The binder covers a largely helical patch of its target, a cytoplasmic protein from Enterobacterales, where acidic side chains lie beside alanine, leucine and isoleucine. The binder is a nanobody, and both chains are numbered sequentially, without an antibody numbering scheme. All structures and binding outcomes here come from a structure prediction model, and none from an experiment.

Target sequence: MVTDEEVLTFFRRELPVVTSLRLKSIPLNPDVILQEYAEVEDVALAIDKYANKFNIDISSLNIESYYPWVIPWFFRQWFIKKPVKQLKKPLTVRMFSESAKTGRWLYD

Starting nanobody: EVQLLESGGGEVQPGGSLRLSCAASGFTFSKAIMSWYRQAPGKQREWVSTILTSGLTLYAESVKGRFTISRDNAKNTLYLQMSSLRAEDTAVYYCAKAKGPTINLYLPDRWYWGQGTLVTVKP

Structure prediction before any mutation:
Amino acid sequence: MVTDEEVLTFFRRELPVVTSLRLKSIPLNPDVILQEYAEVEDVALAIDKYANKFNIDISSLNIESYYPWVIPWFFRQWFIKKPVKQLKKPLTVRMFSESAKTGRWLYD
Amino acid sequence: EVQLLESGGGEVQPGGSLRLSCAASGFTFSKAIMSWYRQAPGKQREWVSTILTSGLTLYAESVKGRFTISRDNAKNTLYLQMSSLRAEDTAVYYCAKAKGPTINLYLPDRWYWGQGTLVTVKP
Repeated sequence: MVTDEEVLTFFRRELPVVTSLRLKSIPLNPDVILQEYAEVEDVALAIDKYANKFNIDISSLNIESYYPWVIPWFFRQWFIKKPVKQLKKPLTVRMFSESAKTGRWLYD
Repeated sequence: EVQLLESGGGEVQPGGSLRLSCAASGFTFSKAIMSWYRQAPGKQREWVSTILTSGLTLYAESVKGRFTISRDNAKNTLYLQMSSLRAEDTAVYYCAKAKGPTINLYLPDRWYWGQGTLVTVKP
């Protein structure tokens, strides 16, 4: 049975550890919003490897449900005429841990 | 040796459709990350779409909803179904295979390239 710790350890290894501006690694926990943690290319590759490693059916996973992600960062306040709304679902390691328990993606 | 052979290009009217194919050999196709790129005259080569080994797909914003990447592992063939074509889609389209297990969409040296097939969308 695939454990929550195994899945978390996997994503910690597969996503690049990009130091913030100075030397600090940002720890990945099960509830971090992956769209704000890593680039879409890195997340997609990690998902691909997750499916292969744990033998998970991700055929129902539609990346368009999660991307493009609207970053509510201060740069956007200079270009926005109306409130910024996130229209995409968050994506977290916990969702992958829960899906691994069933052998298939649960969230689309 | 890695060989990639594109076909299916041609002339089409705006709003039309084409299906590109890429016959692949010299590697285990089912374990390869595959992409389509395109290069319009006078422009740099541009990423279009990627399909991963699990079947997960990624698309450039300019083609989302109009283009569909797919693969047939039994035939060692990569496809690009293009619909709602526009004049700005006119380009040479290239099949590409990632050299390694990582995705480096914007580094040409990380991909093996085919010879290209020309798609012309008439004004």

At the start, the binder's CDR2 loop lays L52, L56 and L58 around target A44, while its T53 and S54 hydrogen-bond to target D48. In CDR3, I103 rests on target L45 and L105 on target E41, and framework K64 forms a salt bridge with target E64. Each candidate changes the incumbent, the best nanobody so far, and is compared with it.

## Isoleucine at 52

What does L52->I do in CDR2? It is predicted to be strongly deleterious. Leucine lies against target A44 and D48, whereas the isoleucine candidate cannot be placed reliably. The two side chains are equal in size, so branching next to the backbone may be the difficulty.

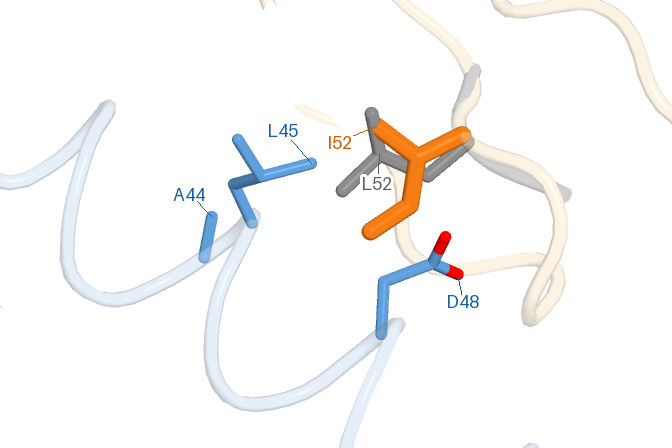
L52->I overlaid on the earlier pose, with the old side chain gray, the new one orange, and target A44, L45 and D48 blue. These views use one predicted model apiece and draw its polar contacts as dashes; only those that persist from model to model count as bonds in the text.

## Threonine at 54

Does the extra methyl group of S54->T matter in CDR2? The change is predicted to be beneficial, and this candidate becomes the incumbent. Threonine keeps serine's hydrogen bonds to target D48 and its packing against D48 and I58, while binder L56 loses touch with target I63. The contacts do not explain the gain, though the methyl may steady the loop.

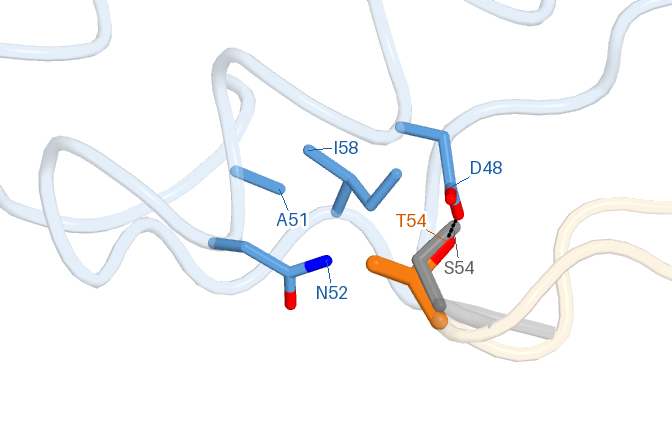
S54->T beside target D48, A51, N52 and I58.

## Positions 53 and 58

How do T53->S and L58->F fare together in CDR2? The pair is predicted to be highly deleterious. In the incumbent, T53 hydrogen-bonds to target D48 and N52, and L58 contacts target A44 and I63. The candidate has no dependable pose, and either the lost methyl or the bulky ring could be responsible.

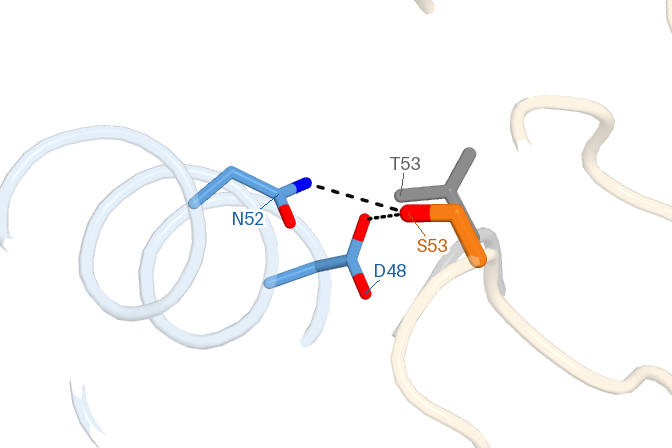
T53->S with target D48 and N52.

## Positions 102 and 103

What happens when CDR3 takes T102->R and I103->L? Predicted to be beneficial, both changes are carried forward. T102 only grazes target L45, but arginine forms a salt bridge with target D42. Residue 103 lies against target E41 before and after. The new charge pair is a plausible explanation, although neither change is tested alone.

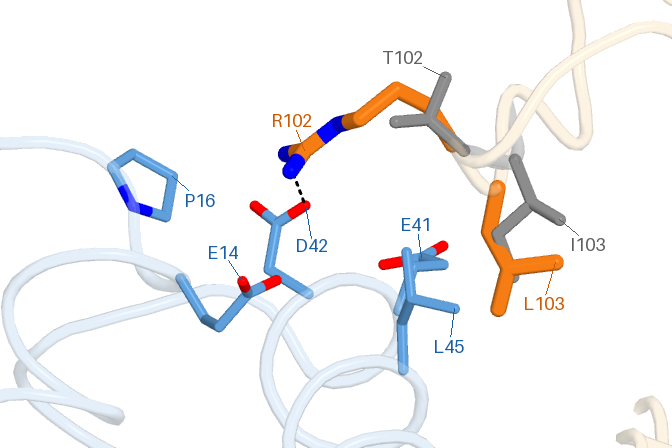
T102->R and I103->L among target E14, P16, E41, D42 and L45.

## Histidine at 106

Does Y106->H in CDR3 make a difference? It is predicted to be about neutral, so the incumbent stays. Either ring merely brushes target E41, suggesting a peripheral position. A salt bridge between binder K64 and target E64 appears in this candidate without bringing a clear advantage.

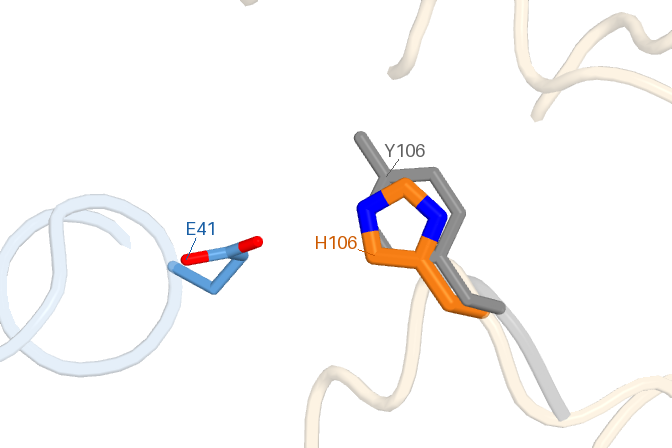
Y106->H next to target E41.

## Positions 52 and 54

What follows from combining L52->D and T54->S in CDR2? The predicted effect is severely deleterious. No reliable pose remains to preserve L52's packing on target A44 and D48 or T54's hydrogen bonds to D48. Serine makes those bonds in the starting design, so suspicion falls mainly on aspartate, which would bring one acid close to another.

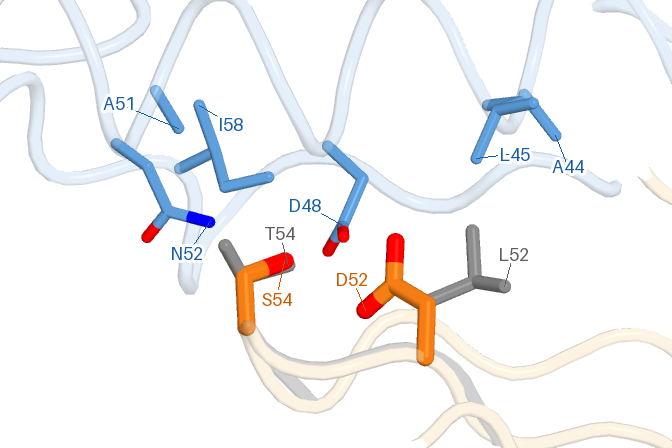
L52->D and T54->S overlaid on the earlier pose, near target A44, D48, N52 and I58.

## Positions 57 and 103

What of T57->E in CDR2 with L103->A in CDR3? This candidate is predicted to be strongly deleterious. Residue 57 skims target I63 either way, while alanine gives up leucine's packing on target E41 and scarcely reaches L45. Binder L58 loses target I63, and binder L52 gains target L45. Lost bulk or added negative charge near an acidic surface could each contribute.

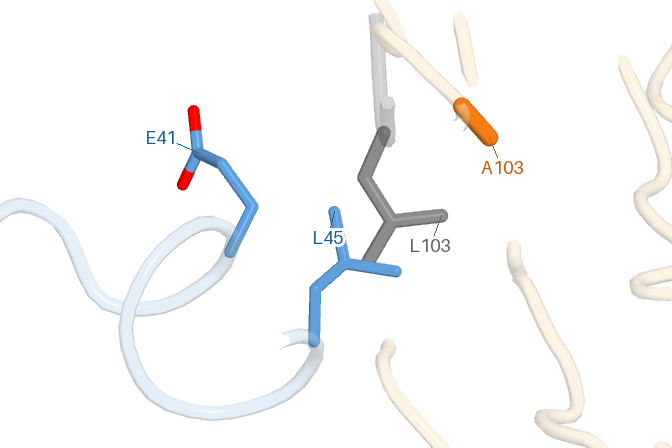
L103->A with target E41 and L45.

## Isoleucine at 52 in a new setting

How does L52->I fare now that the binder carries T54, R102 and L103? Again it is predicted to be highly deleterious. Leucine's fit against target A44 and D48 gives way to an uncertain placement, so the changes elsewhere do not appear to relax the demand on shape.

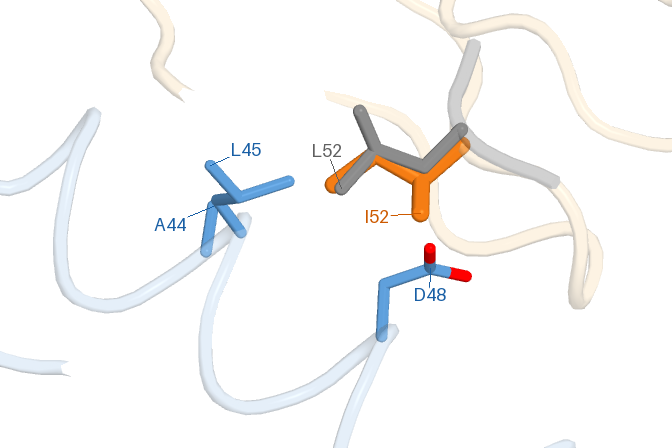
L52->I beside target A44, L45 and D48.

## Glutamine at 58

Where does L58->Q in CDR2 lead? The prediction is strongly deleterious. Leucine covers target A44 and I63, and with glutamine the complex has no trustworthy arrangement. A polar amide probably suits these hydrocarbon side chains poorly, since they cannot replace its hydrogen bonds to water.

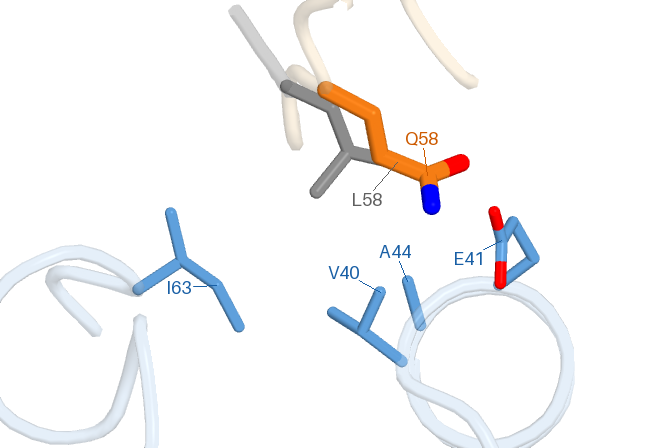
L58->Q with target V40, E41, A44 and I63.

## Histidine at 53

How does CDR2 respond to T53->H? The change is predicted to be severely deleterious. Histidine retains a hydrogen bond to target D48, but loses threonine's backbone bond to that residue and its bond to target N52. The ring may be too large for this close polar arrangement.

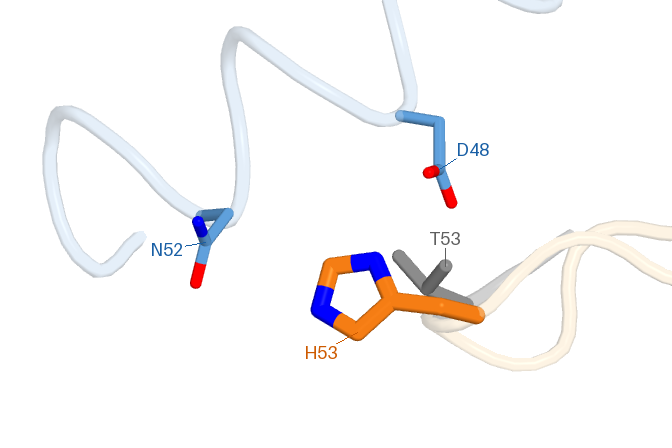
T53->H beside target D48 and N52.

## Positions 56 and 105

What comes of L56->F in CDR2 alongside L105->T in CDR3? Together they are predicted to be highly deleterious. L56 normally nestles against target A44 and I47, and L105 against target E41, but this candidate finds no convincing pose. Crowding by the ring and lost packing from the shorter threonine are both possible.

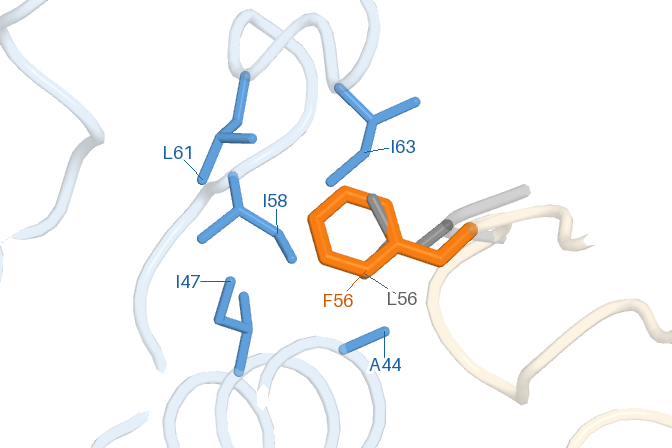
L56->F among target A44, I47, I58, L61 and I63.

## Positions 52 and 101

What if CDR2 takes L52->P while CDR3 takes P101->D? A strongly deleterious effect is predicted, with no reliable placement. In the incumbent, L52 sits on target A44 and D48, while P101 only skirts target L45 and K49. Adding or removing proline alters backbone freedom, so either loop could be disturbed.

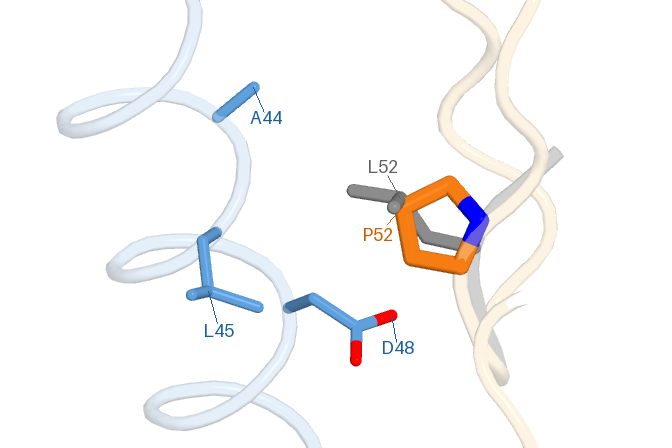
L52->P with target A44, L45 and D48.

## Positions 52 and 57

How do the CDR2 changes L52->H and T57->S turn out? They are predicted to be severely deleterious, leaving the pose unresolved. L52 lies firmly against target A44 and D48, whereas T57 hardly meets target I63. That makes the polar ring at 52 the likelier cause, though the pairing prevents a firm assignment.

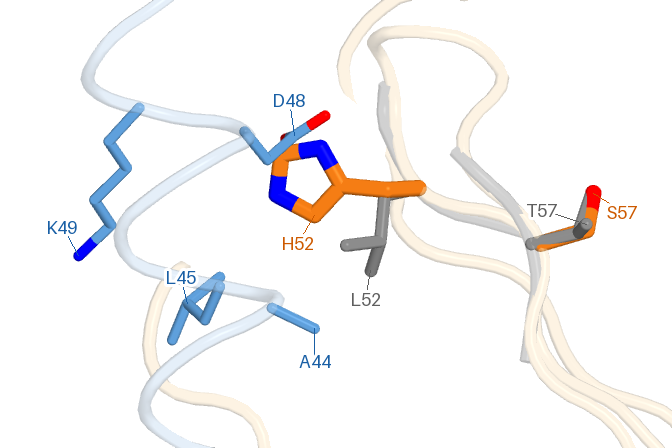
L52->H and T57->S overlaid on the earlier pose, with target A44, L45, D48 and K49.

## Arginine at 104

What does N104->R do in CDR3? It is predicted to be beneficial, giving a new incumbent. Asparagine has no lasting contact with the target, but arginine makes a salt bridge to target D42, also the partner of binder R102. Meanwhile, binder L52 trades target A44 for L45. Arginine's reach and positive charge probably account for the gain.

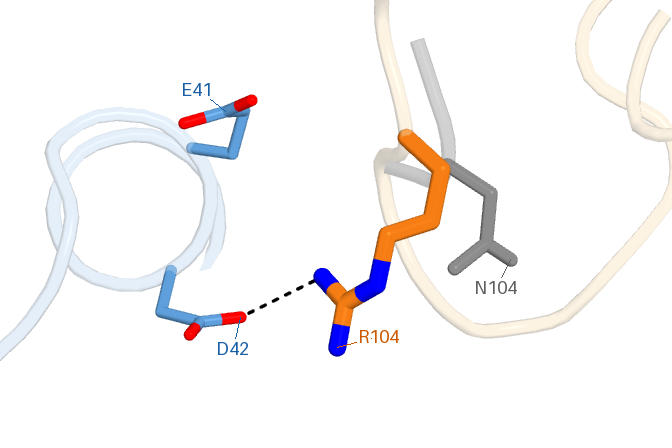
N104->R near target E41 and D42.

## Positions 103 and 104

How does CDR3 fare with L103->I and R104->Y? The combination is predicted to be deleterious. Isoleucine keeps the contact with target E41 and adds L45, but tyrosine loses the bridge to target D42 and finds no steady partner. Binder L52 returns from target L45 to A44. The added packing seems not to repay the lost charge pair.

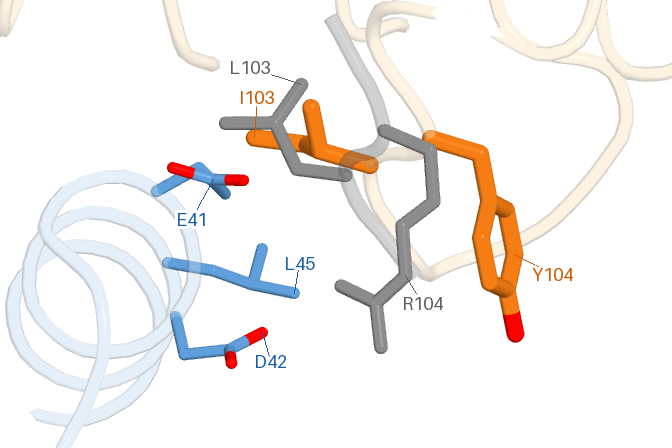
L103->I and R104->Y with target E41, D42 and L45.

## Lysine at 101

Does adding a positive charge to CDR3 through P101->K matter? The predicted effect is essentially neutral, and proline stays. Both residues make only glancing contact with target L45 and K49. Lysine gains no salt bridge, which suggests that a positive charge needs an acidic partner within reach.

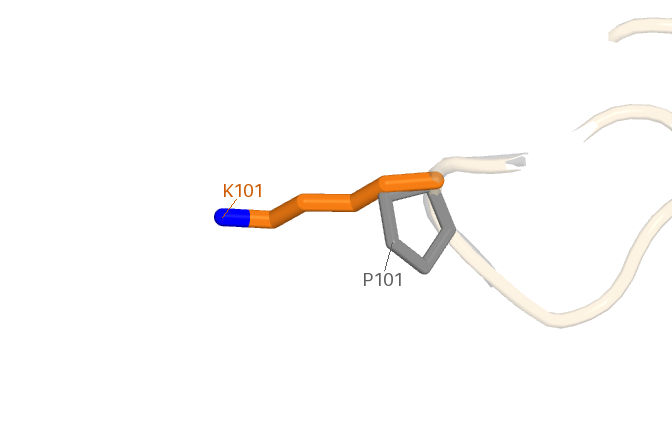
P101->K, with no target residue close enough to be drawn.

## Lysine at 53

And what of T53->K in CDR2? Lysine here is predicted to be deleterious. The backbone hydrogen bond to target D48 survives, but the other bonds to D48 and N52 disappear. Binder T54 also loses target I58, and binder L52 shifts from target L45 to A44. A short hydroxyl-bearing side chain seems to fit better than a long cation, even beside an acid.

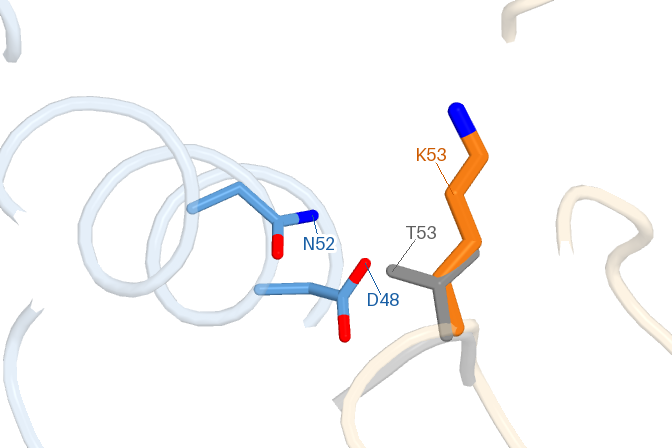
T53->K beside target D48 and N52.

## Aspartate at 54

What is the effect of T54->D in CDR2? It is predicted to be strongly deleterious. Threonine hydrogen-bonds to target D48 and touches I58, while the aspartate candidate lacks a credible pose. Replacing a hydroxyl donor with a carboxylate probably turns attraction to D48 into repulsion.

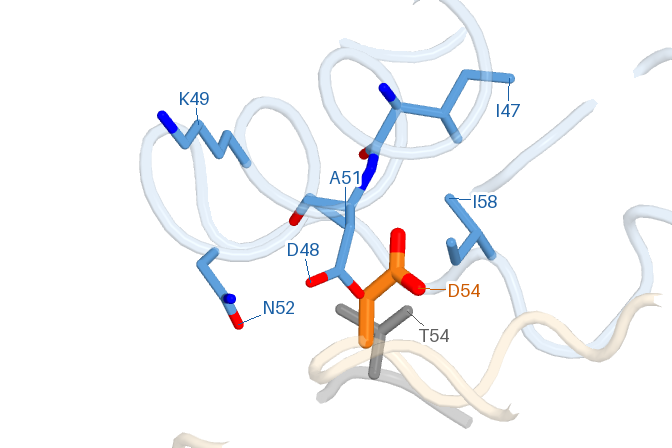
T54->D overlaid on the earlier pose, near target D48, A51, N52 and I58.

## Arginine at 52

How does L52->R play out in CDR2? The prediction is highly deleterious. The incumbent's leucine rests on target L45 and D48, and with arginine no dependable arrangement emerges. Despite the neighbouring acid, this position appears to call for leucine's nonpolar shape.

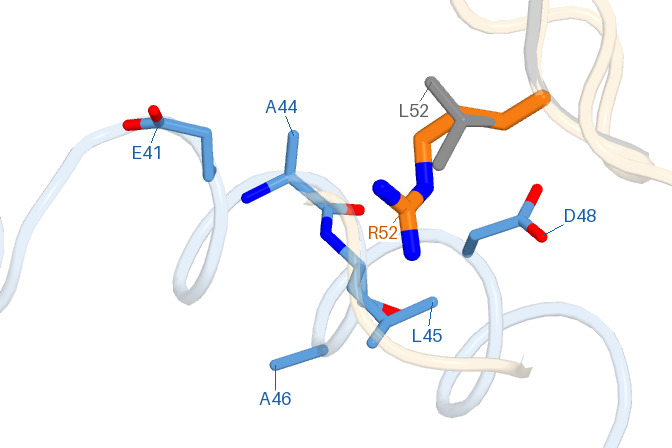
L52->R overlaid on the earlier pose, with target E41, A44, L45 and D48.

## What this target asks of a binder

The best design overall is the candidate that adds N104->R to S54->T, T102->R and I103->L. It is predicted to bind far better than the start, and its interface is modelled with confidence.

Final nanobody: EVQLLESGGGEVQPGGSLRLSCAASGFTFSKAIMSWYRQAPGKQREWVSTILTTGLTLYAESVKGRFTISRDNAKNTLYLQMSSLRAEDTAVYYCAKAKGPRLRLYLPDRWYWGQGTLVTVKP

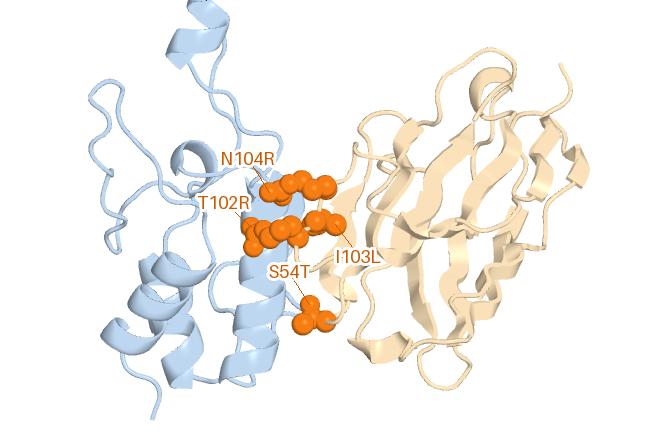
The final complex, with the target pale blue, the binder pale orange and side chains that differ from the start as orange spheres.

The predictions favor a closely fitted CDR2. Threonines at 53 and 54 hydrogen-bond to target D48, with the first also bonding to N52 and the second touching I58. Leucines supply the surrounding packing: binder 52 against target L45 and D48, 56 against A44 and I47, and 58 against A44 and I63.

In CDR3, they favor arginines at 102 and 104 that reach target D42, and leucines at 103 and 105 that lie against target E41. Of these four positions, only 104 is changed on its own. Framework K64 adds a salt bridge to target E64, while binder positions 101 and 106 each tolerate the single change tried there.

The predictions argue against reshaping or charging binder L52, placing long or bulky residues at 53, putting an acid at 54, or making 58 polar. Aromatic rings at 56 or 58 and smaller residues at 103 or 105 are also suspect, though they appear only in paired changes. Positive charge is favored where it meets an acidic partner and leaves CDR2's hydrogen bonds and leucines in place.